A design review of an antibody Fv against the KH domain of FUBP1

The target is far upstream element-binding protein 1, shown here as a single KH domain, a fold known for gripping single-stranded nucleic acid. The chosen site is a chemical patchwork. Lys21, Lys27, Lys36 and Arg54 make much of it positively charged, yet Glu24 and Glu31 sit among them. Between the charges lie a glycine-rich turn (Gly22, Gly23), which offers backbone but no side chains to hold, and a greasy strip formed by Ile19, Val38 and Ile40. A binder has to answer the positive charge, avoid crowding its own acids against the target's, and still bury some hydrophobic surface.

Target sequence: SMNAVQEIMIPASKAGLVIGKGGETIKQLQERAGVKMVMIQDGPQNTGADKPLRITGDPYKVQQAKEMVLELIRDQG

The binder is an antibody Fv, and its residues are numbered sequentially along each chain, not by an antibody scheme. In the starting model, VH Asp31 paired with target Lys21 and VH Glu98 with Lys27. VL Asp32 and Asp91 lay against Lys36, VL Asp52 paired with Arg54, and VL Phe49, Ala50 and Val53 covered Val38 and Ile40.

Starting binder, VH then VL: VH: EVQLVESGGGLVQPGGSLRLSCAASGFTLSDYYMTWVRQAPGKGLEWVSVIGVGGSTNYADSVKGRFTISRHNSKNTLFLQMNSLRAEDTAVYYCAREDVTDNEEVWGQGTTVTVSS VL: DIQMTQSPSSLSASVGDRVTITCRASQSGILDVNWYQQKPGKAPKLLIFAHDVLQTGAPSRFSGSGSGTDFTLTISSLQPEDFATYYCQQDDSDGRQTFGQGTKLEIK

Predicted starting complex, target first:
């Protein structure tokens, strides 16, 4: 009953980076942080809009997971 | 078109073995988490096993030590090796591709395993 | 070792009724609760994921809710095609899954 649910908006151009090949990256992030993560899409068509990443778990772990994701997408190559 | 087709089910005696196959088409199987789920006649769904992209595996307690999930990447095929079969393993076995995005899950049609004397 | 206890196990209802099915998890924490519809002889079909997100293409009369260990699937106005068996399912960060035992929804 102590779960936090937070959504962070992921740029469409970075969604593939967060998900990874076959979902491997997002699954590993879940395991490392001890949270559940789901990338939510906009119905049947991609609009190029930011995509919500929903993170569920212990509030402290959710905050850590947010930081891991934000750090991952901050790469300005 | 993305498809999964299970095969290898049949009648087997208790203590016997069977290997189920799940042939994937339209996508590269090793790029996804792949799952086996079973359903005993007239009963609910029961998760059996999962294999991840990096090859990590996990199993339901009811099958751990008896069942082995694996894949053959060049054949684009998932397997479930079932040993020491028991009557309670009787079920339709489905393979499924997990998706962590828009949740367009892909399921096969199922293959039937019957464990009976 | 997370258990999902679904209730009721069966339920009779009429077209137009509001129907509620519940699931209780044995542990709090990291649950991602999904809801599936299954018709006889068919593979299950995902309706709701992440507790309350409607799957693309699923009818808007389906909704999910819940917090902590208690989760609910609601059908706001039952239609003839909704008579089926419904399962809740949790999915943890290790890829382990647990299904509830199912709720058979029958025509009254």
């Amino acid at each position: 009953s102590m779960n936090a649910v937070q959504e962070i908006m992921i740029p469409a151009s970075k969604a593939g980076l967060v998900i990874g090949k076959g979902g491997e990256t997002i699954k590993q992030l879940q395991e490392r942080a001890g949270v559940k993560m789901v990338m939510i899409q906009d119905g049947p068509q991609n609009t190029g809009a930011d995509k919500p990443l929903r993170i569920t778990g212990d509030p402290y772990k959710v905050q850590q997971a947010k930081e891991m994701v934000l750090e991952l997408i901050r790469d300005q190559g | 078109e993305v498809q999964l087709v299970e095969s290898g089910g049949g009648l087997v005696q208790p203590g016997g073995s069977l290997r189920l196959s799940c042939a994937a088409s339209g996508f590269t199987l090793s790029d996804y988490y792949m799952t086996w789920v079973r359903q005993a006649p007239g009963k609910g769904l029961e998760w059996v096993s999962v294999i991840g992209v990096g090859g990590s595996t996990n199993y339901a307690d009811s099958v751990k030590g008896r069942f082995t999930i694996s894949r053959h990447n060049s054949k684009n095929t998932l397997f479930l090796q079932m040993n020491s079969l028991r009557a309670e393993d009787t079920a339709v076995y489905y393979c499924a591709r997990e998706d962590v995005t828009d949740n367009e899950e892909v399921w096969g049609q199922g293959t039937t395993v019957t464990v009976s004397s | 070792d997370i258990q999902m206890t679904q209730s009721p196990s069966s339920l009779s209802a009429s077209v137009g009724d509001r129907v509620t099915i519940t699931c209780r998890a044995s542990q709090s924490g990291i649950l991602d609760v999904n809801w599936y519809q299954q018709k006889p002889g068919k593979a299950p079909k995902l309706l709701i994921f992440a507790h309350d997100v409607l799957q693309t293409g699923a009818p808007s009369r389906f909704s999910g809710s819940g917090s902590g260990t208690d989760f609910t699937l609601t059908i706001s106005s039952l239609q003839p095609e909704d008579f089926a068996t419904y399962y809740c399912q949790q999915d943890d960060s290790d890829g382990r899954q647990t299904f509830g035992q199912g709720t058979k929804l029958e025509i009254k």

The structures and the binding outcomes below were all computed by structure prediction; nothing was measured in the lab. Each variant was compared with the working design, meaning the best one so far.

The VL Asp52→Tyr variant was predicted to bind far less strongly than the working design. Asp52, in CDR-L2, had formed a salt bridge with target Arg54. With tyrosine there, the model no longer placed the binder with confidence, so no new contacts can be read. The likely reason is charge: tyrosine is neutral and cannot replace an acid facing an arginine. The working design stayed as it was.

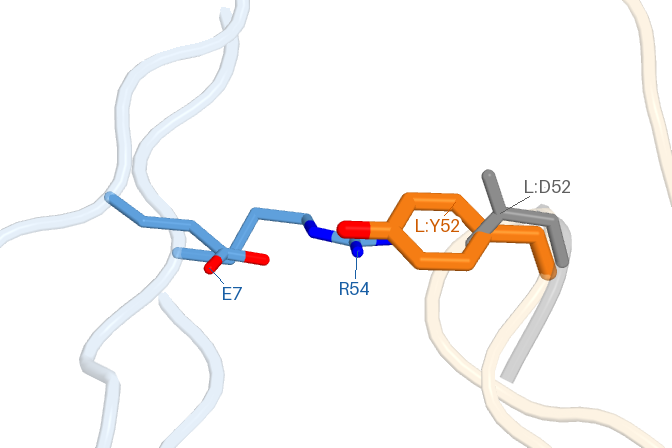
VL Asp52→Tyr, laid onto the earlier design's pose, with target residues Glu7 and Arg54; the old side chain is gray, the new one orange and the target blue. Throughout, dashed lines are the polar contacts of just the one model drawn; only those that persist from model to model count as bonds in the text.

Here is what VL Ser93→Trp did to this binder: by prediction, it left affinity about the same. Ser93, in CDR-L3, had only grazed target Gln30, Glu31 and Val35. The tryptophan lay against Glu31 and Gly34, a fuller contact that was probably offset by something the contacts do not show. The mutation was not carried forward.

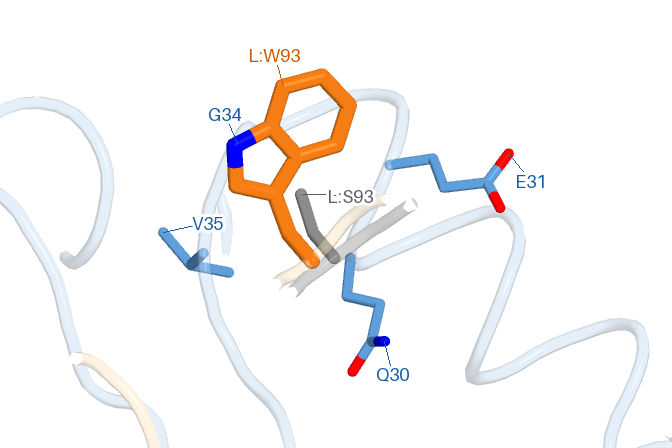
VL Ser93→Trp beside target residues Gln30, Glu31, Gly34 and Val35.

Following VH Asp31→Leu/Tyr33→Trp/Gly54→His with VL Gly29→Leu, the complex with the target was predicted to be far less stable. In CDR-H1, Asp31 had held Lys21 by a salt bridge and Gly22 through a backbone hydrogen bond, while Tyr33 had rested on Lys27. VH Gly54 and VL Gly29 had made only slight contact, with Glu24 and Asn3. The new pose was too uncertain to interpret. Losing the negative charge opposite Lys21 may have contributed, but four mutations arrived together and none can be blamed alone. The working design was kept.

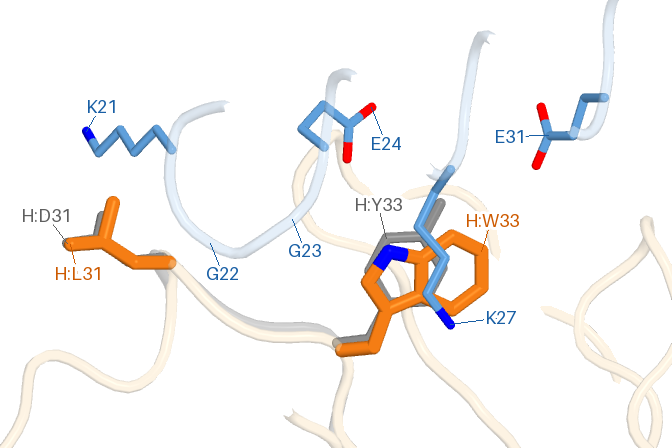
VH Asp31→Leu and Tyr33→Trp, laid onto the earlier design's pose, near target residues Lys21, Gly22, Gly23, Glu24, Lys27 and Glu31.

Against the working design, the VL His51→Phe variant was predicted to win on affinity. His51, in CDR-L2, had no lasting contact with the target, whereas the phenylalanine settled against target Thr56. A plausible reason is that a nonpolar aromatic ring gains more from being partly buried there than a polar imidazole does. Phe51 was carried forward into a new working design.

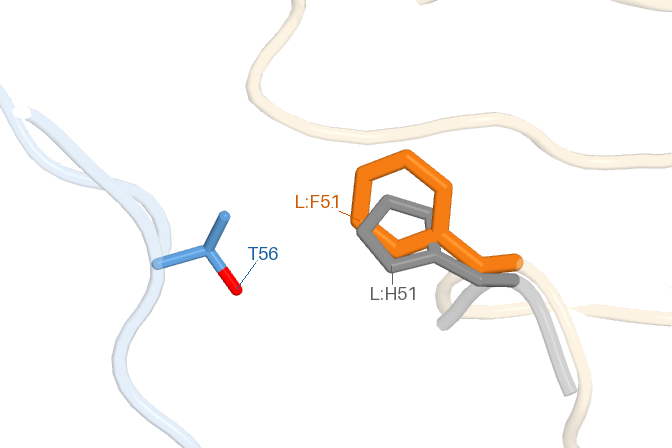
VL His51→Phe beside target residue Thr56.

Affinity annotation (VH Asp31→Glu/Tyr33→Thr with VL Ile30→Thr/Asp32→Asn): a large predicted decline from the working design. Asp31 had paired with Lys21, Tyr33 had covered Lys27, and in CDR-L1 the backbone of Ile30 had hydrogen-bonded to Asn3 while Asp32 made a salt bridge with Lys36. None of these contacts could be traced with confidence afterwards. Asparagine has no charge to offer Lys36, which may be part of the cause, but the four mutations cannot be separated. The working design, with Phe51, stood.

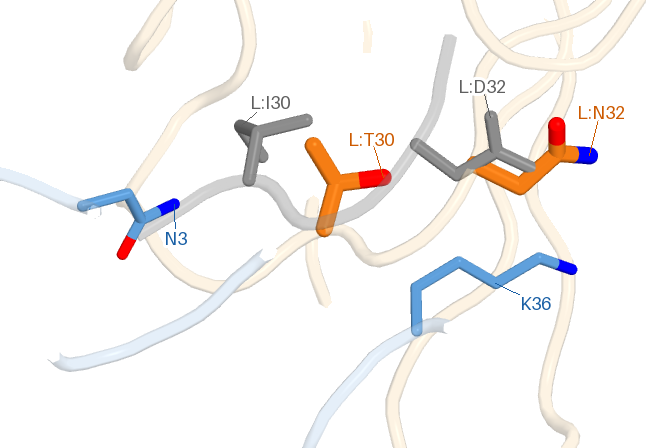
VL Asp32→Asn and Ile30→Thr, laid onto the earlier design's pose, with target residues Asn3 and Lys36.

The VL Asp32→Glu variant was predicted to bind less strongly than the working design. Glutamate kept both the packing on Lys36 and the salt bridge with it, so the listed contacts do not explain the loss. The longer side chain may simply fit less well. Aspartate was retained.

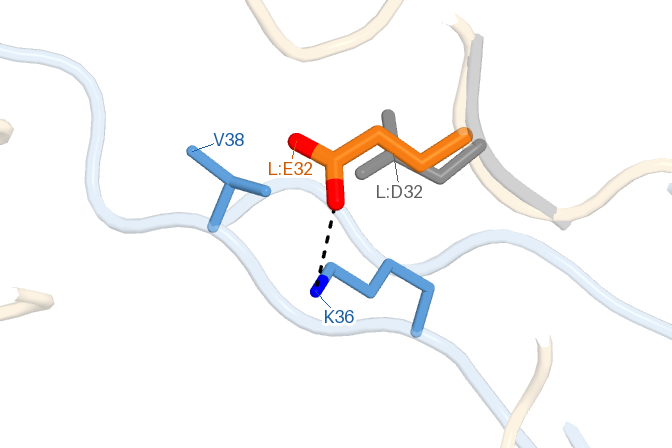
VL Asp32→Glu with target residues Lys36 and Val38.

Here is what VH Val53→Thr/Asn103→Leu did to this binder: it lowered predicted affinity. Val53, in CDR-H2, had covered Gly22 and Glu24, and threonine kept only the Glu24 part. In CDR-H3, the Asn103 side chain had hydrogen-bonded to the backbone of Met39, and leucine made no lasting contact. Leucine's side chain cannot hydrogen-bond, which probably accounts for that lost contact, though how much each mutation cost is unknown. Neither was carried forward.

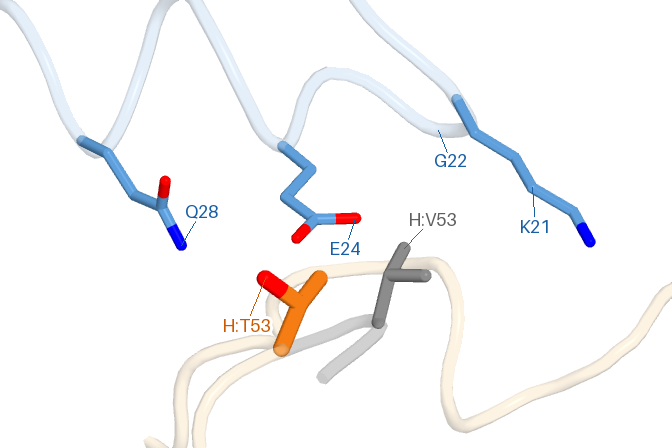
VH Val53→Thr with target residues Lys21, Gly22, Glu24 and Gln28.

Following VL Ser93→Asp, the complex with the target was predicted to be less stable. Ser93 had rested on Gly34, and the aspartate held nothing steadily. The salt bridge between VH Asp31 and Lys21, at a separate contact, also disappeared. An added negative charge in the neighborhood of Glu31 is a likely source of strain. Serine stayed in the working design.

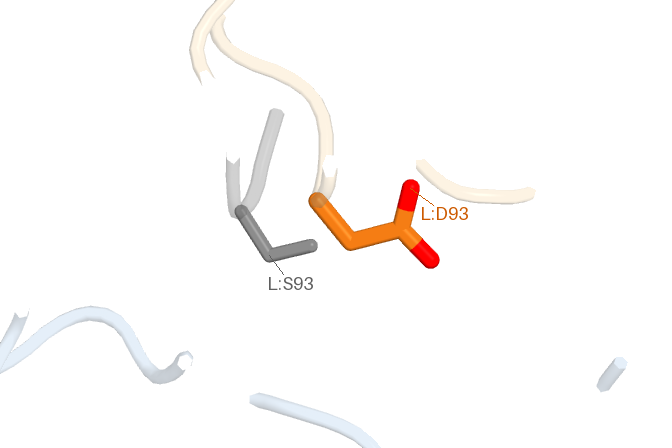
VL Ser93→Asp, with the old binder laid onto the new pose; no target residue is close enough to be drawn.

Against the working design, the VH Val53→Arg variant was predicted to lose heavily on affinity. Valine had sat compactly on Gly22 and Glu24. With arginine, no dependable pose emerged, even though an acid, Glu24, was close by. A long, positively charged side chain near Lys21 was probably a poor replacement for a small, greasy one. Val53 remained.

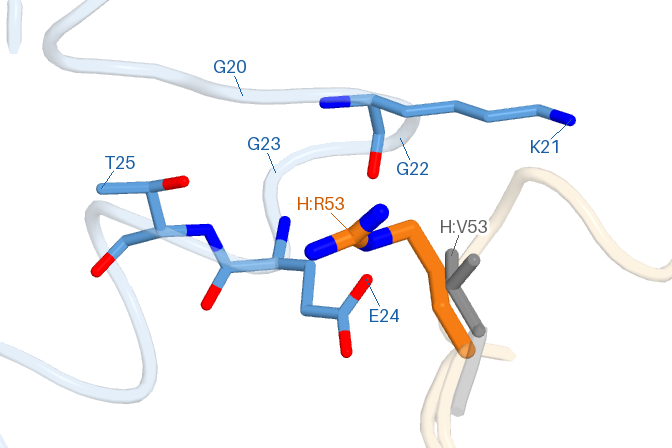
VH Val53→Arg, laid onto the earlier design's pose, among target residues Gly20, Lys21, Gly22, Gly23, Glu24 and Thr25.

Affinity annotation (VH Val53→Lys): a large predicted decline from the working design. The same valine contacts with Gly22 and Glu24 were at stake, and again the model could not place the complex reliably. Lysine shares arginine's length and positive charge, so the two results agree, but they cannot show whether size or charge did the harm. Val53 was kept.

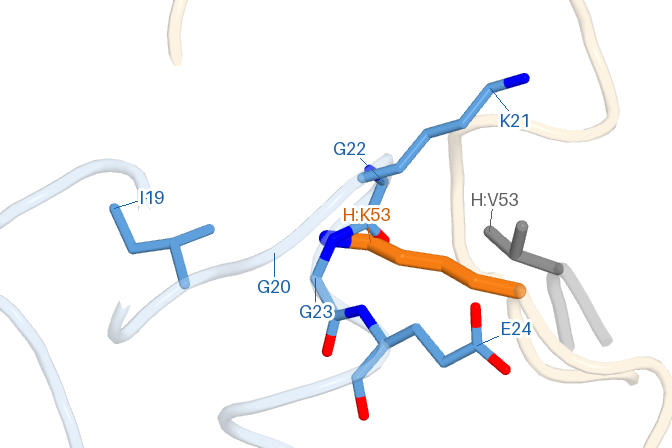
VH Val53→Lys, laid onto the earlier design's pose, among target residues Ile19, Gly20, Lys21, Gly22, Gly23 and Glu24.

The variant joining VH Asn103→Asp with VL Phe51→Asn/Ser93→Asp/Gly95→Ser was predicted to bind far less strongly. At stake were the Asn103 hydrogen bond to the Met39 backbone, the Phe51 packing on Thr56 and the Ser93 contact with Gly34; Gly95 had no lasting contact. The resulting pose was too doubtful to read. Two added acids and a lost aromatic ring could each have hurt, but the combination hides their shares. All four were dropped.

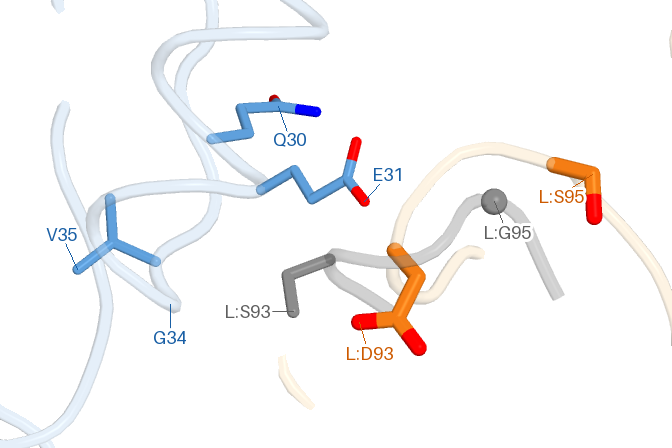
VL Ser93→Asp and Gly95→Ser near target residues Gln30, Glu31, Gly34 and Val35.

Here is what VL Asp52→Glu did to this binder: it lowered predicted affinity. Aspartate had paired with Arg54; glutamate paired with Lys51 instead, and the whole pose shifted. The charge was preserved, so the extra length probably upset the fit. Asp52 stayed.

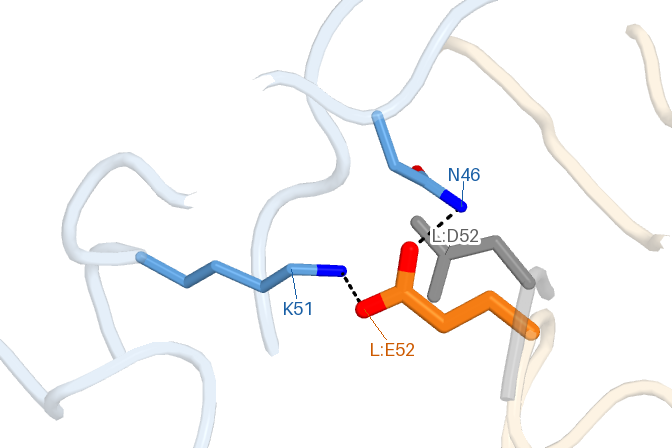
VL Asp52→Glu, with the old binder laid onto the new pose, near target residues Asn46 and Lys51.

Following VH Asp102→Asn with VL Ser93→Trp, the complex with the target was predicted to be far more stable. Trp93 lay across Glu31, Gly34 and Val35, and its backbone hydrogen-bonded to Gln30. Asp102, in CDR-H3, had only brushed Gln41, and asparagine made no steady contact; VH Thr101 also lost its packing on Ile19. The broad aromatic surface is a reasonable explanation, but Ser93→Trp alone had earlier changed little, in a design without Phe51. The gain therefore belongs to the pair in this setting. Both mutations were carried forward.

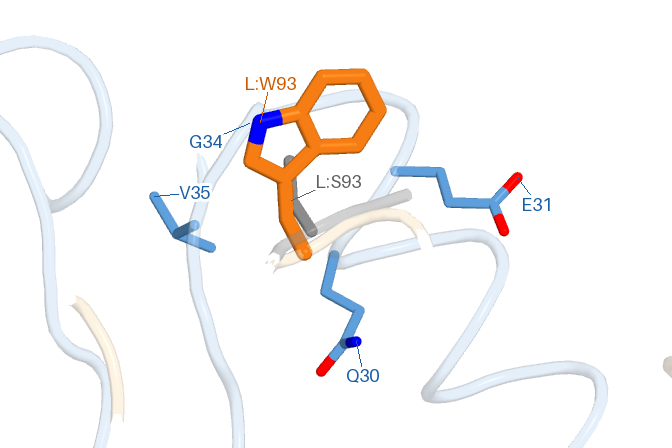
VL Ser93→Trp with target residues Gln30, Glu31, Gly34 and Val35.

Against the working design, the VH Thr101→Val variant was predicted to lose on affinity. Thr101, in CDR-H3, had lightly touched Ile19, and valine packed there more fully, as expected of a nonpolar side chain. Elsewhere, VL Phe51 lost its hold on target Thr56, which may have outweighed the gain. Thr101 was kept.

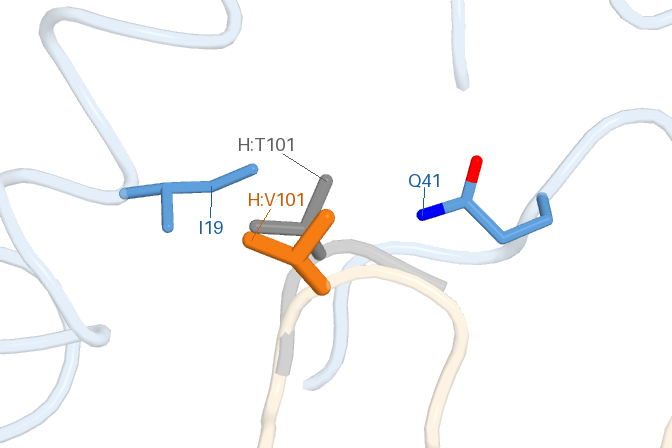
VH Thr101→Val with target residues Ile19 and Gln41.

Affinity annotation (VH Thr101→Val/Glu105→Leu with VL Thr56→Tyr/Gly95→Ser): a predicted improvement over the working design. In CDR-L2, VL Thr56 had held nothing steadily, while Tyr56 packed on target Gly43 and Pro44, where a larger aromatic surface plausibly helps. Ser95 hydrogen-bonded to Lys27, and the neighboring VH Val100 now packed on Ile19. Val101 merely skimmed Gln41, and neither Glu105 nor Leu105 touched the target steadily. Val101 had fared worse alone, so the credit lies with the combination. All four were carried forward.

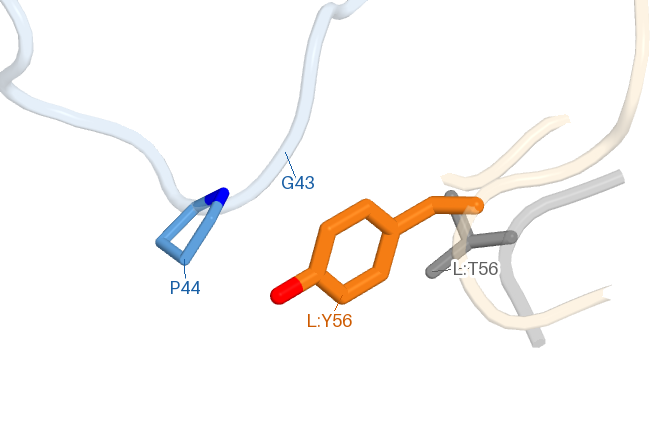
VL Thr56→Tyr with target residues Gly43 and Pro44.

This last variant was the overall best, predicted to bind far better than the starting design, with a confidently modelled interface.

Final binder, VH then VL: VH: EVQLVESGGGLVQPGGSLRLSCAASGFTLSDYYMTWVRQAPGKGLEWVSVIGVGGSTNYADSVKGRFTISRHNSKNTLFLQMNSLRAEDTAVYYCAREDVVNNELVWGQGTTVTVSS VL: DIQMTQSPSSLSASVGDRVTITCRASQSGILDVNWYQQKPGKAPKLLIFAFDVLQYGAPSRFSGSGSGTDFTLTISSLQPEDFATYYCQQDDWDSRQTFGQGTKLEIK

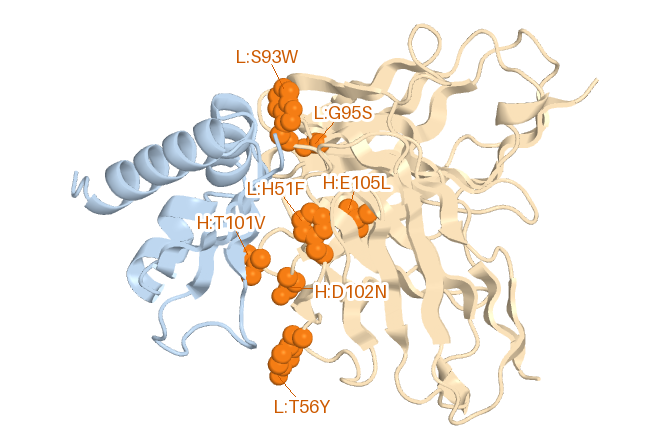
The whole final complex, target pale blue and binder pale orange, with the side chains that differ from the start as orange spheres.

For this target, the predictions favor acids set against the basic residues: VH Asp31 at Lys21, VH Glu98 at Lys27, VL Asp32 and Asp91 at Lys36, and VL Asp52 at Arg54. Length matters where it was tested alone: glutamate was predicted to be worse than aspartate at VL 32 and 52, and tyrosine at 52 much worse. VH position 53 favors a small nonpolar side chain over Gly22 and Glu24; long basic ones did badly, and threonine fell short in a pair. VH Asn103 appears worth keeping for its hydrogen bond to the Met39 backbone, though it was changed only alongside other residues. On VL, an aromatic residue at 51 suits target Thr56. Tryptophan at 93 suits the surface around Glu31, Gly34 and Val35, but its benefit appeared only in company, and aspartate there is best avoided. VL tyrosine at 56, over target Gly43 and Pro44, and serine at 95, beside Lys27, look promising, with their separate worth still untested.